User: An exposed tryptophan on a strand stands out in this site on the poly-beta-hydroxybutyrate-responsive repressor from the Terrabacteria group. How does a 78-residue minibinder meet it?

Target: MAEKDDKDKKAREEELREKAGKANARPKNWMVPFLLLCLREWNSYGYELMERMTAFGFGAMNPGTLYRVLRQMERDGMVSSRWETSGDGPARRVYSITDVGEAYLRFWADSLEQYRRMTDTFFRLYTGRSPEREEE

Starting binder: MFEELAELLFKRINKTEDEELKKALVQYKRALKSLNLSDEDIEELIEVIKDADDDDELLEEALFKIEFIINKYESDSD

Structure prediction before any mutation:
Amino acid sequence: MAEKDDKDKKAREEELREKAGKANARPKNWMVPFLLLCLREWNSYGYELMERMTAFGFGAMNPGTLYRVLRQMERDGMVSSRWETSGDGPARRVYSITDVGEAYLRFWADSLEQYRRMTDTFFRLYTGRSPEREEE
Amino acid sequence: MFEELAELLFKRINKTEDEELKKALVQYKRALKSLNLSDEDIEELIEVIKDADDDDELLEEALFKIEFIINKYESDSD
């Protein structure tokens, strides 16, 4: 009886955790900014970009999904691409950020900064602490 | 099964007019020949090439997917 009630409460808490997680996170909306960040540092090809995106926590995505996002970014003018066939290995499609991509990334960063301030306020109210705190 | 993939690539190379895309196809065919591809990967590659039709954009998507298979095998063999 008591064990069953604890099991039901735990299951309900798991449902609430999943619901809250979905409301907070929209990883699909963040793919474009993070791809631009990668390409801002170095020109890259698809395999390299996939590895970095996985390391950022976007999970395993198939190459087709990544290609279609990069293709749309290219159609929107945010990136450019070219074949690099001069090396000893197989050809590579190399992607580069454009001035349009840089501008888009700056607008995203401005929006994220506002969001960060709201998050700081929430955290301070919820826990009574600031992320920047140095307590004595 | 690799022989079917090699024939498809050879035909597609001969149909491709874009010089850089043709070079890429030739290099991918050479790289794939040097690998010990599983039957499952060969079947996937055949499907990917067939799905590209005569459309160069679809072919670029196919080569993007092939790149991942090549890198998977080259990192294991090295």

Expert: That is the target's W83, which touches binder helices 2 and 4. Helix 2 continues along the target loop from T85 to A91, while helix 4 reaches the target helices bearing Y47 and Y67. All structures and outcomes here come from computation, not experiment. Mutations are always in the binder, and each variant is compared with the working design, the best so far.

User: What does F64W+F68M do? F64 sits among the target's G46, P63, L66, Y67, L70 and Y95, and F68 lies against its G46, Y47, M50 and P63.

Expert: It brings a large predicted loss, with no reliable complex. Tryptophan may be too bulky, or methionine a poor substitute for a flat ring; the pair cannot tell us which.

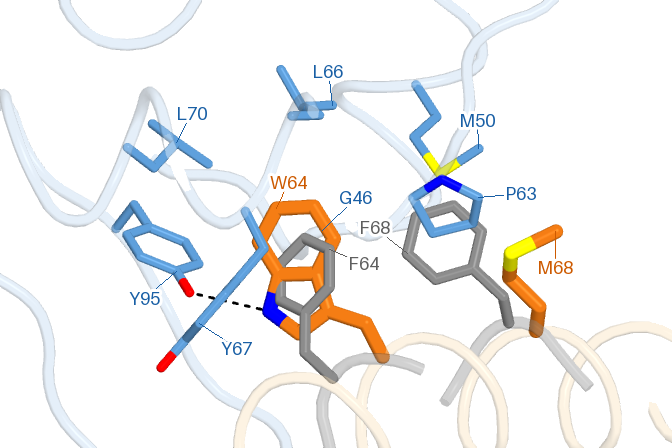
F64W+F68M near target M50, P63, Y67 and Y95, with old side chains gray, new ones orange and target residues blue. Throughout, dashed lines are the polar contacts of just the one model drawn; a bond that most other predictions lack is treated as absent in the text.

User: And A24S+F68G? A24, on helix 2, touches target W83, and F68 covers the patch around target M50.

Expert: This ranks far worse, and its placement is uncertain. Glycine removes the ring and tends to weaken helices, while serine adds polarity beside the tryptophan. Either could be responsible.

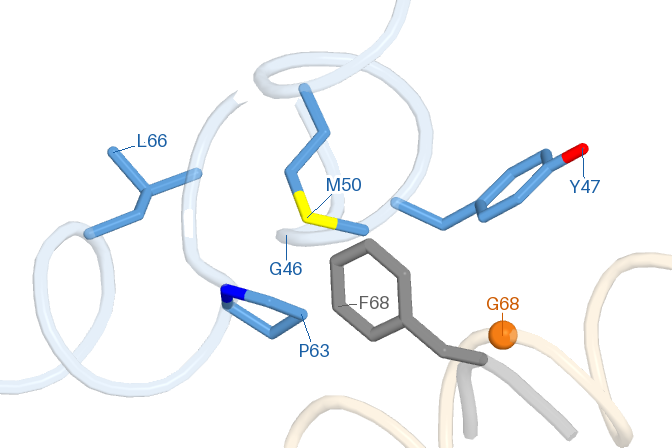
F68G beside target Y47, M50 and P63.

User: What about E20V+E61D? E20 rests on target W83, while E61 touches target Y67 and forms a salt bridge with target R68.

Expert: Predicted affinity falls steeply, and no dependable binding mode emerges. Aspartate has less reach than glutamate, and both new residues are less suited to helices, but neither is isolated here.

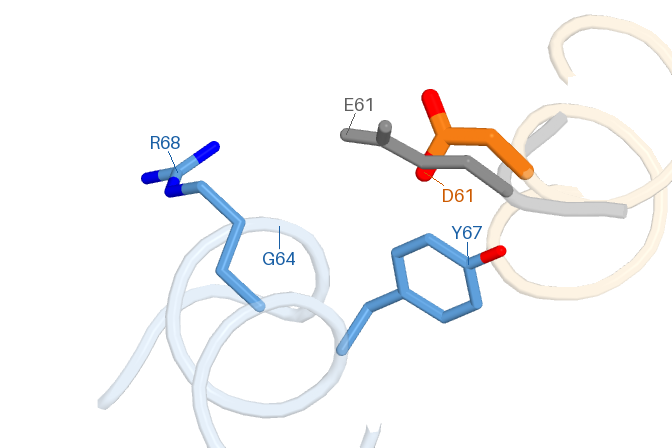
E61D near target Y67 and R68.

User: How does F64N fare, in the pocket lined by target L66, Y67 and L70?

Expert: It is far less likely to bind, by the model, which cannot place it convincingly. A small polar amide probably leaves this largely hydrophobic pocket underfilled.

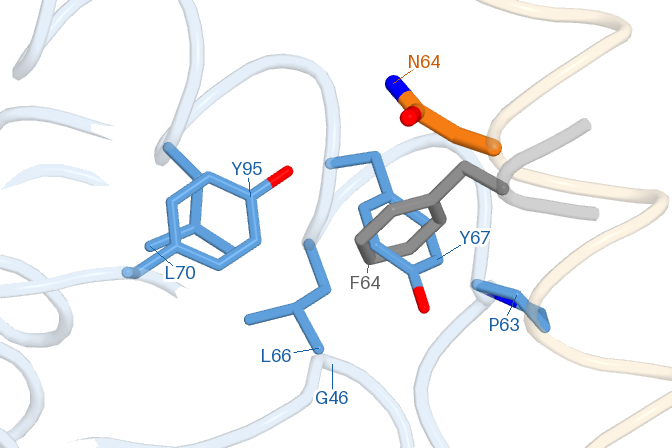
F64N among target P63, L66, Y67, L70 and Y95.

User: And F64R, putting a longer side chain in that pocket?

Expert: It is predicted to impair binding severely, again without a trustworthy complex. Arginine lacks the ring's shape, and burying its charge is likely costly.

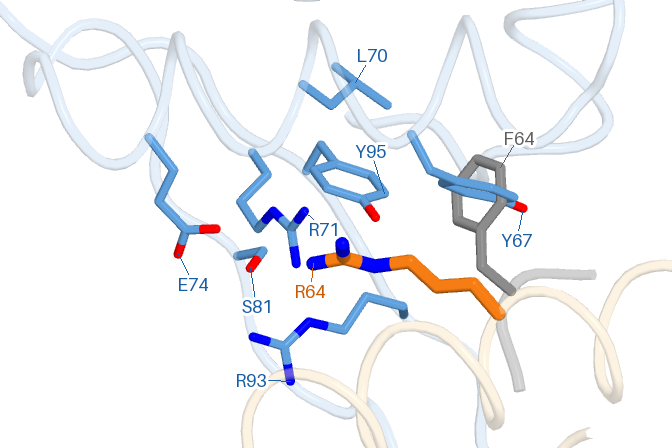
F64R with target Y67, L70, R71, R93 and Y95.

User: What of E61D+F64W, changing the partner of target R68 and the pocket residue together?

Expert: The variant ranks far worse and has no credible docked position. Crowding and shortened reach are both plausible, though neither mutation appears alone.

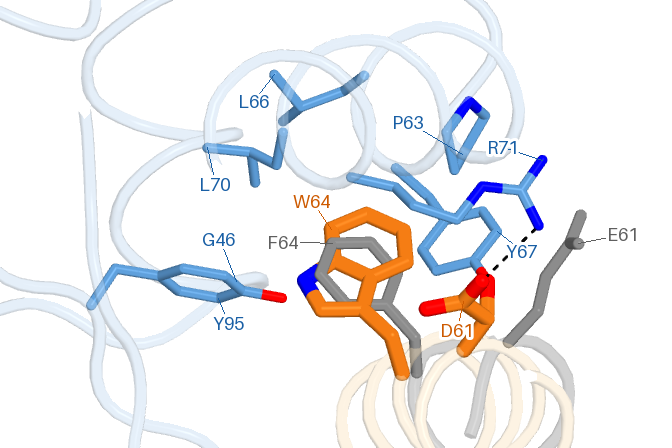
E61D+F64W near target P63, Y67, L70 and Y95.

User: What happens with E67S? Binder E67 touches target Y45 and Y47 and hydrogen-bonds to the Y47 backbone.

Expert: Predicted affinity is about unchanged, and the working design stays. Serine makes no lasting contact, and binder Q27 and Y28 loosen on the target loop. The glutamate's contacts apparently add little here.

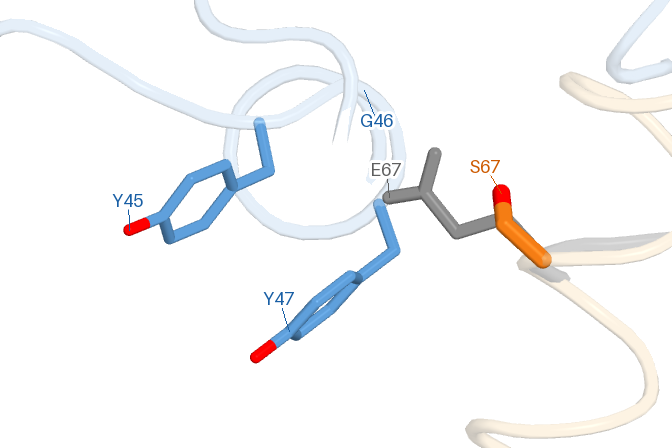
E67S beside target Y45, G46 and Y47.

User: And E60I? E60 only grazes target Y67, W83 and R93.

Expert: That is a predicted gain, so it enters the working design. Isoleucine settles against target Y67 and W83, probably filling space that the long, flexible glutamate uses poorly.

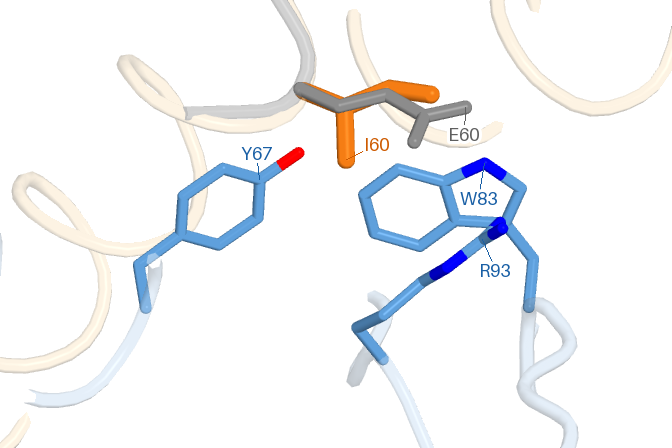
E60I with target Y67, W83 and R93.

User: How about Q27Y+E67M? Q27 touches target T85 and P90 and hydrogen-bonds to the backbone of T85 and A91; E67 meets target Y45 and Y47.

Expert: Predicted affinity drops sharply, leaving no reliable complex. Since binder position 67 tolerates serine, I suspect the tyrosine, which may not fit where glutamine bonds to the loop. Methionine is not ruled out.

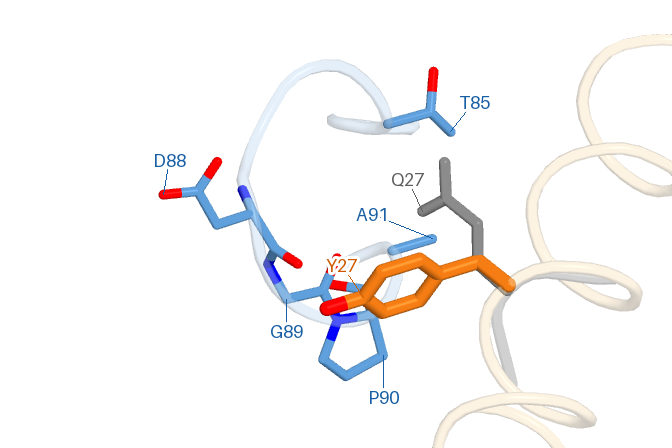
Q27Y near target T85, P90 and A91, with the variant laid onto the earlier design's pose.

User: What does A31S+E61A do? A31 lies against target P90, and E61 contacts target Y67 and R68.

Expert: It ranks worse. Serine only brushes target G89 and P90, and alanine keeps the Y67 contact but loses the salt bridge. Binder Q27, I60 and E67 also shed contacts. Weaker packing and lost charge pairing could both contribute.

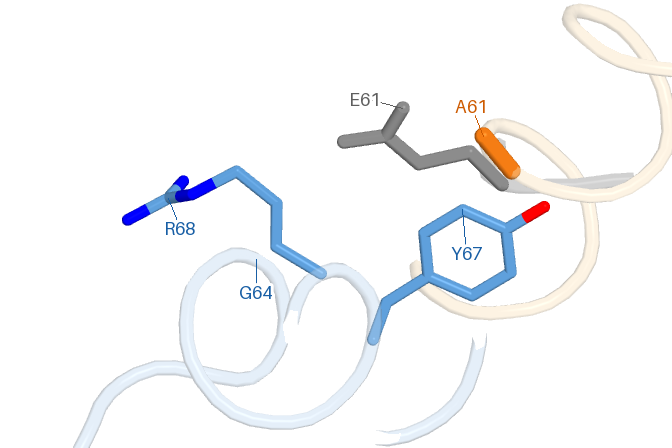
E61A near target Y67 and R68.

User: And A24V+I60D? Both old residues touch target W83, and I60 also meets target Y67.

Expert: The pair is predicted to improve binding and joins the working design. Valine reaches target A91 as well as W83. Aspartate touches and hydrogen-bonds to target Y67, and engages target R93 through a salt bridge and a backbone hydrogen bond. Binder E67 shifts from target Y45 and the Y47 backbone toward R92 and R93. Fuller packing or the new polar bonds may explain the gain.

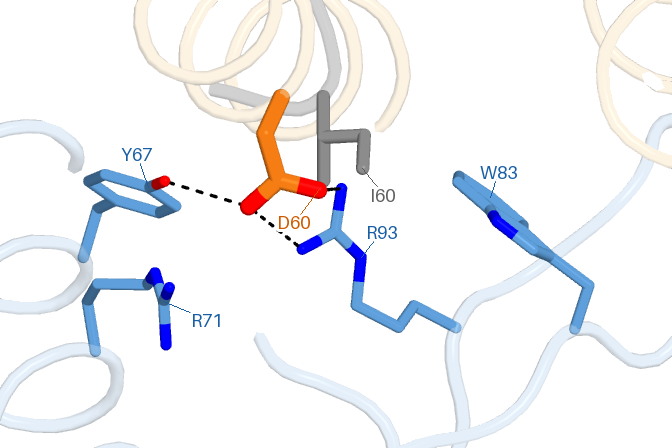
I60D with target Y67, R71, W83 and R93.

User: What about F64E, where the ring still sits between target P63, L70 and Y95?

Expert: A large predicted loss follows, with no convincing placement. The target has arginines nearby, but the pocket itself probably disfavors a buried charge.

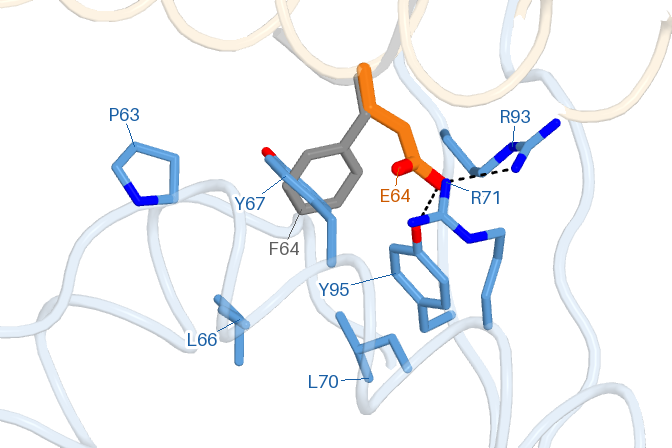
F64E among target L66, Y67, L70, R93 and Y95.

User: How does E57P+E61P fare? These glutamates pair with target R71 and R68, respectively, and E61 touches target Y67.

Expert: It ranks far worse. Both salt bridges vanish, though binder P61 still touches target Y67, and helix 2 loses contacts with target T85 and A91. Proline cannot donate a backbone hydrogen bond, so it may also distort helix 4.

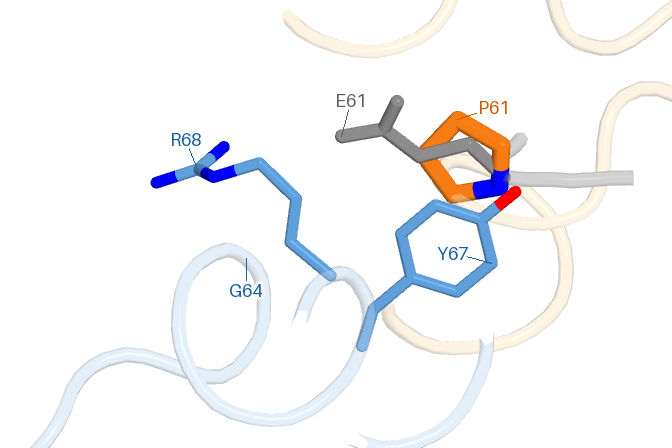
E61P beside target G64, Y67 and R68.

User: And F64H, another ring for the pocket around target L66, Y67 and L70?

Expert: By the model, it is much less likely to bind. Histidine keeps only target Y67, and binder D60 loses some of its hold on target Y67 and R93. This ring seems too small and polar.

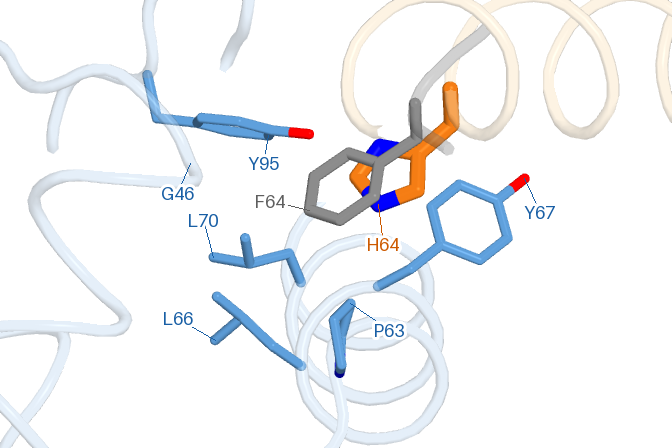
F64H with target P63, L66, Y67, L70 and Y95.

User: What does D60N do? D60 bonds to target Y67 and R93.

Expert: It ranks about level, so aspartate stays. Asparagine hydrogen-bonds to target R93 but loses the salt bridge and Y67, while binder E57 gains packing on target R71 and helix 2 loosens at target T85. The negative charge appears dispensable.

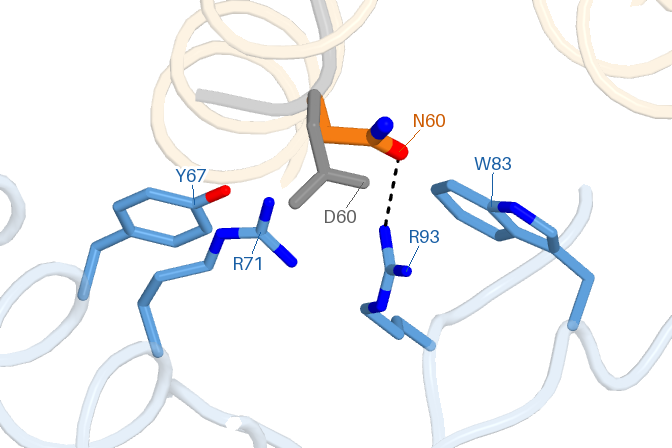
D60N near target Y67, R71 and R93.

User: And D60E+I70M? D60 holds target Y67 and R93, and binder I70 touches target P90.

Expert: Predicted affinity falls. Glutamate merely skims target Y67 and R71, methionine hardly meets P90 and R92, and helix 2 loses loop contacts. Glutamate may be too long here, consistent with its sparse contacts at the start, though methionine could share the blame.

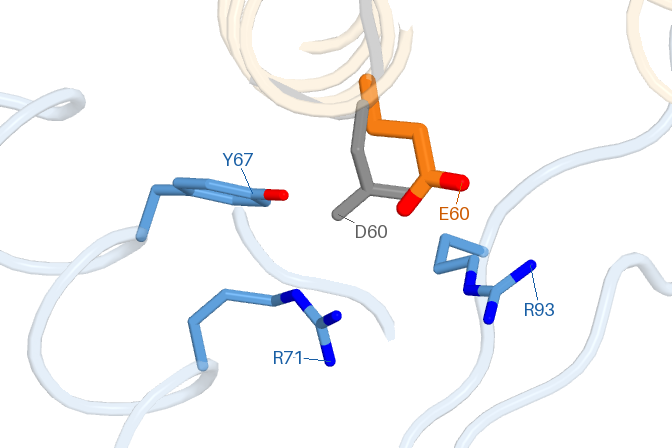
D60E with target Y67, R71 and R93.

User: What about N71T+S75V? Binder N71 touches target Y47, and S75 has no consistent partner.

Expert: This ranks better, and both mutations are carried forward. Threonine keeps target Y47 and adds a hydrogen bond to target R92, while valine also rests on Y47. Covering more of that ring probably helps, although the credit cannot be divided.

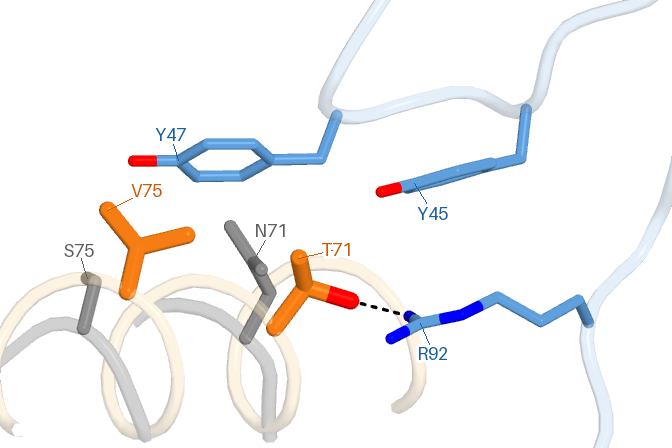
N71T+S75V beside target Y45, Y47 and R92.

User: And F68Y? F68 now lies against target Y47, M50 and P63.

Expert: Predicted binding hardly moves, and phenylalanine stays. Tyrosine makes the same contacts, suggesting room for a hydroxyl but no benefit from it.

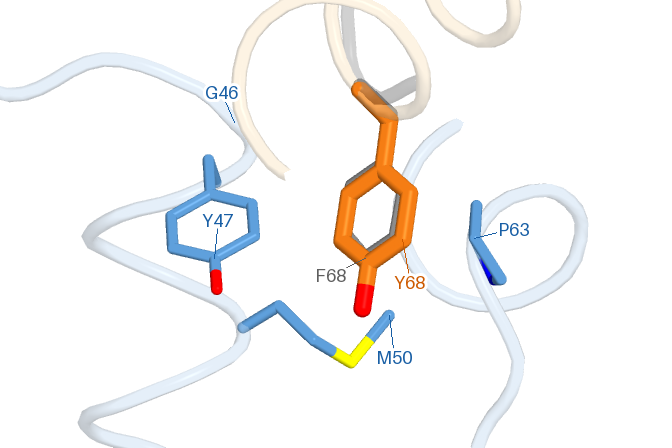
F68Y with target Y47, M50 and P63.

User: Which design comes out best?

Expert: The one carrying A24V+E60D+N71T+S75V. It ranks far better than the start and has a confidently predicted interface.

Its sequence: MFEELAELLFKRINKTEDEELKKVLVQYKRALKSLNLSDEDIEELIEVIKDADDDDELLDEALFKIEFIITKYEVDSD

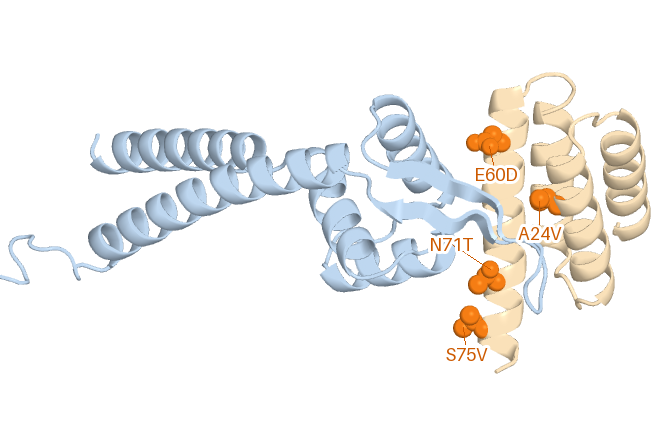
The whole final complex, with the target pale blue, the binder pale orange and side chains that differ from the start as orange spheres.

User: So what does this target want from a binder?

Expert: Above all, the predictions favor phenylalanine at binder position 64, in the pocket around target L66, Y67, L70 and Y95. Polar or charged replacements bring large predicted losses, as do both pairs containing tryptophan. Binder position 68 accepts phenylalanine or tyrosine against target Y47, M50 and P63.

At binder position 60, they favor a short aspartate or asparagine facing target R93 over glutamate. On evidence from paired mutations, they also favor valine at 24 against target W83, and threonine at 71 with valine at 75 over target Y47.

More tentatively, they favor keeping binder Q27 and A31 along the target loop, and E57 and E61 opposite target R71 and R68. Proline or glycine within helix 4 is best avoided, since each appears only in variants with large predicted losses.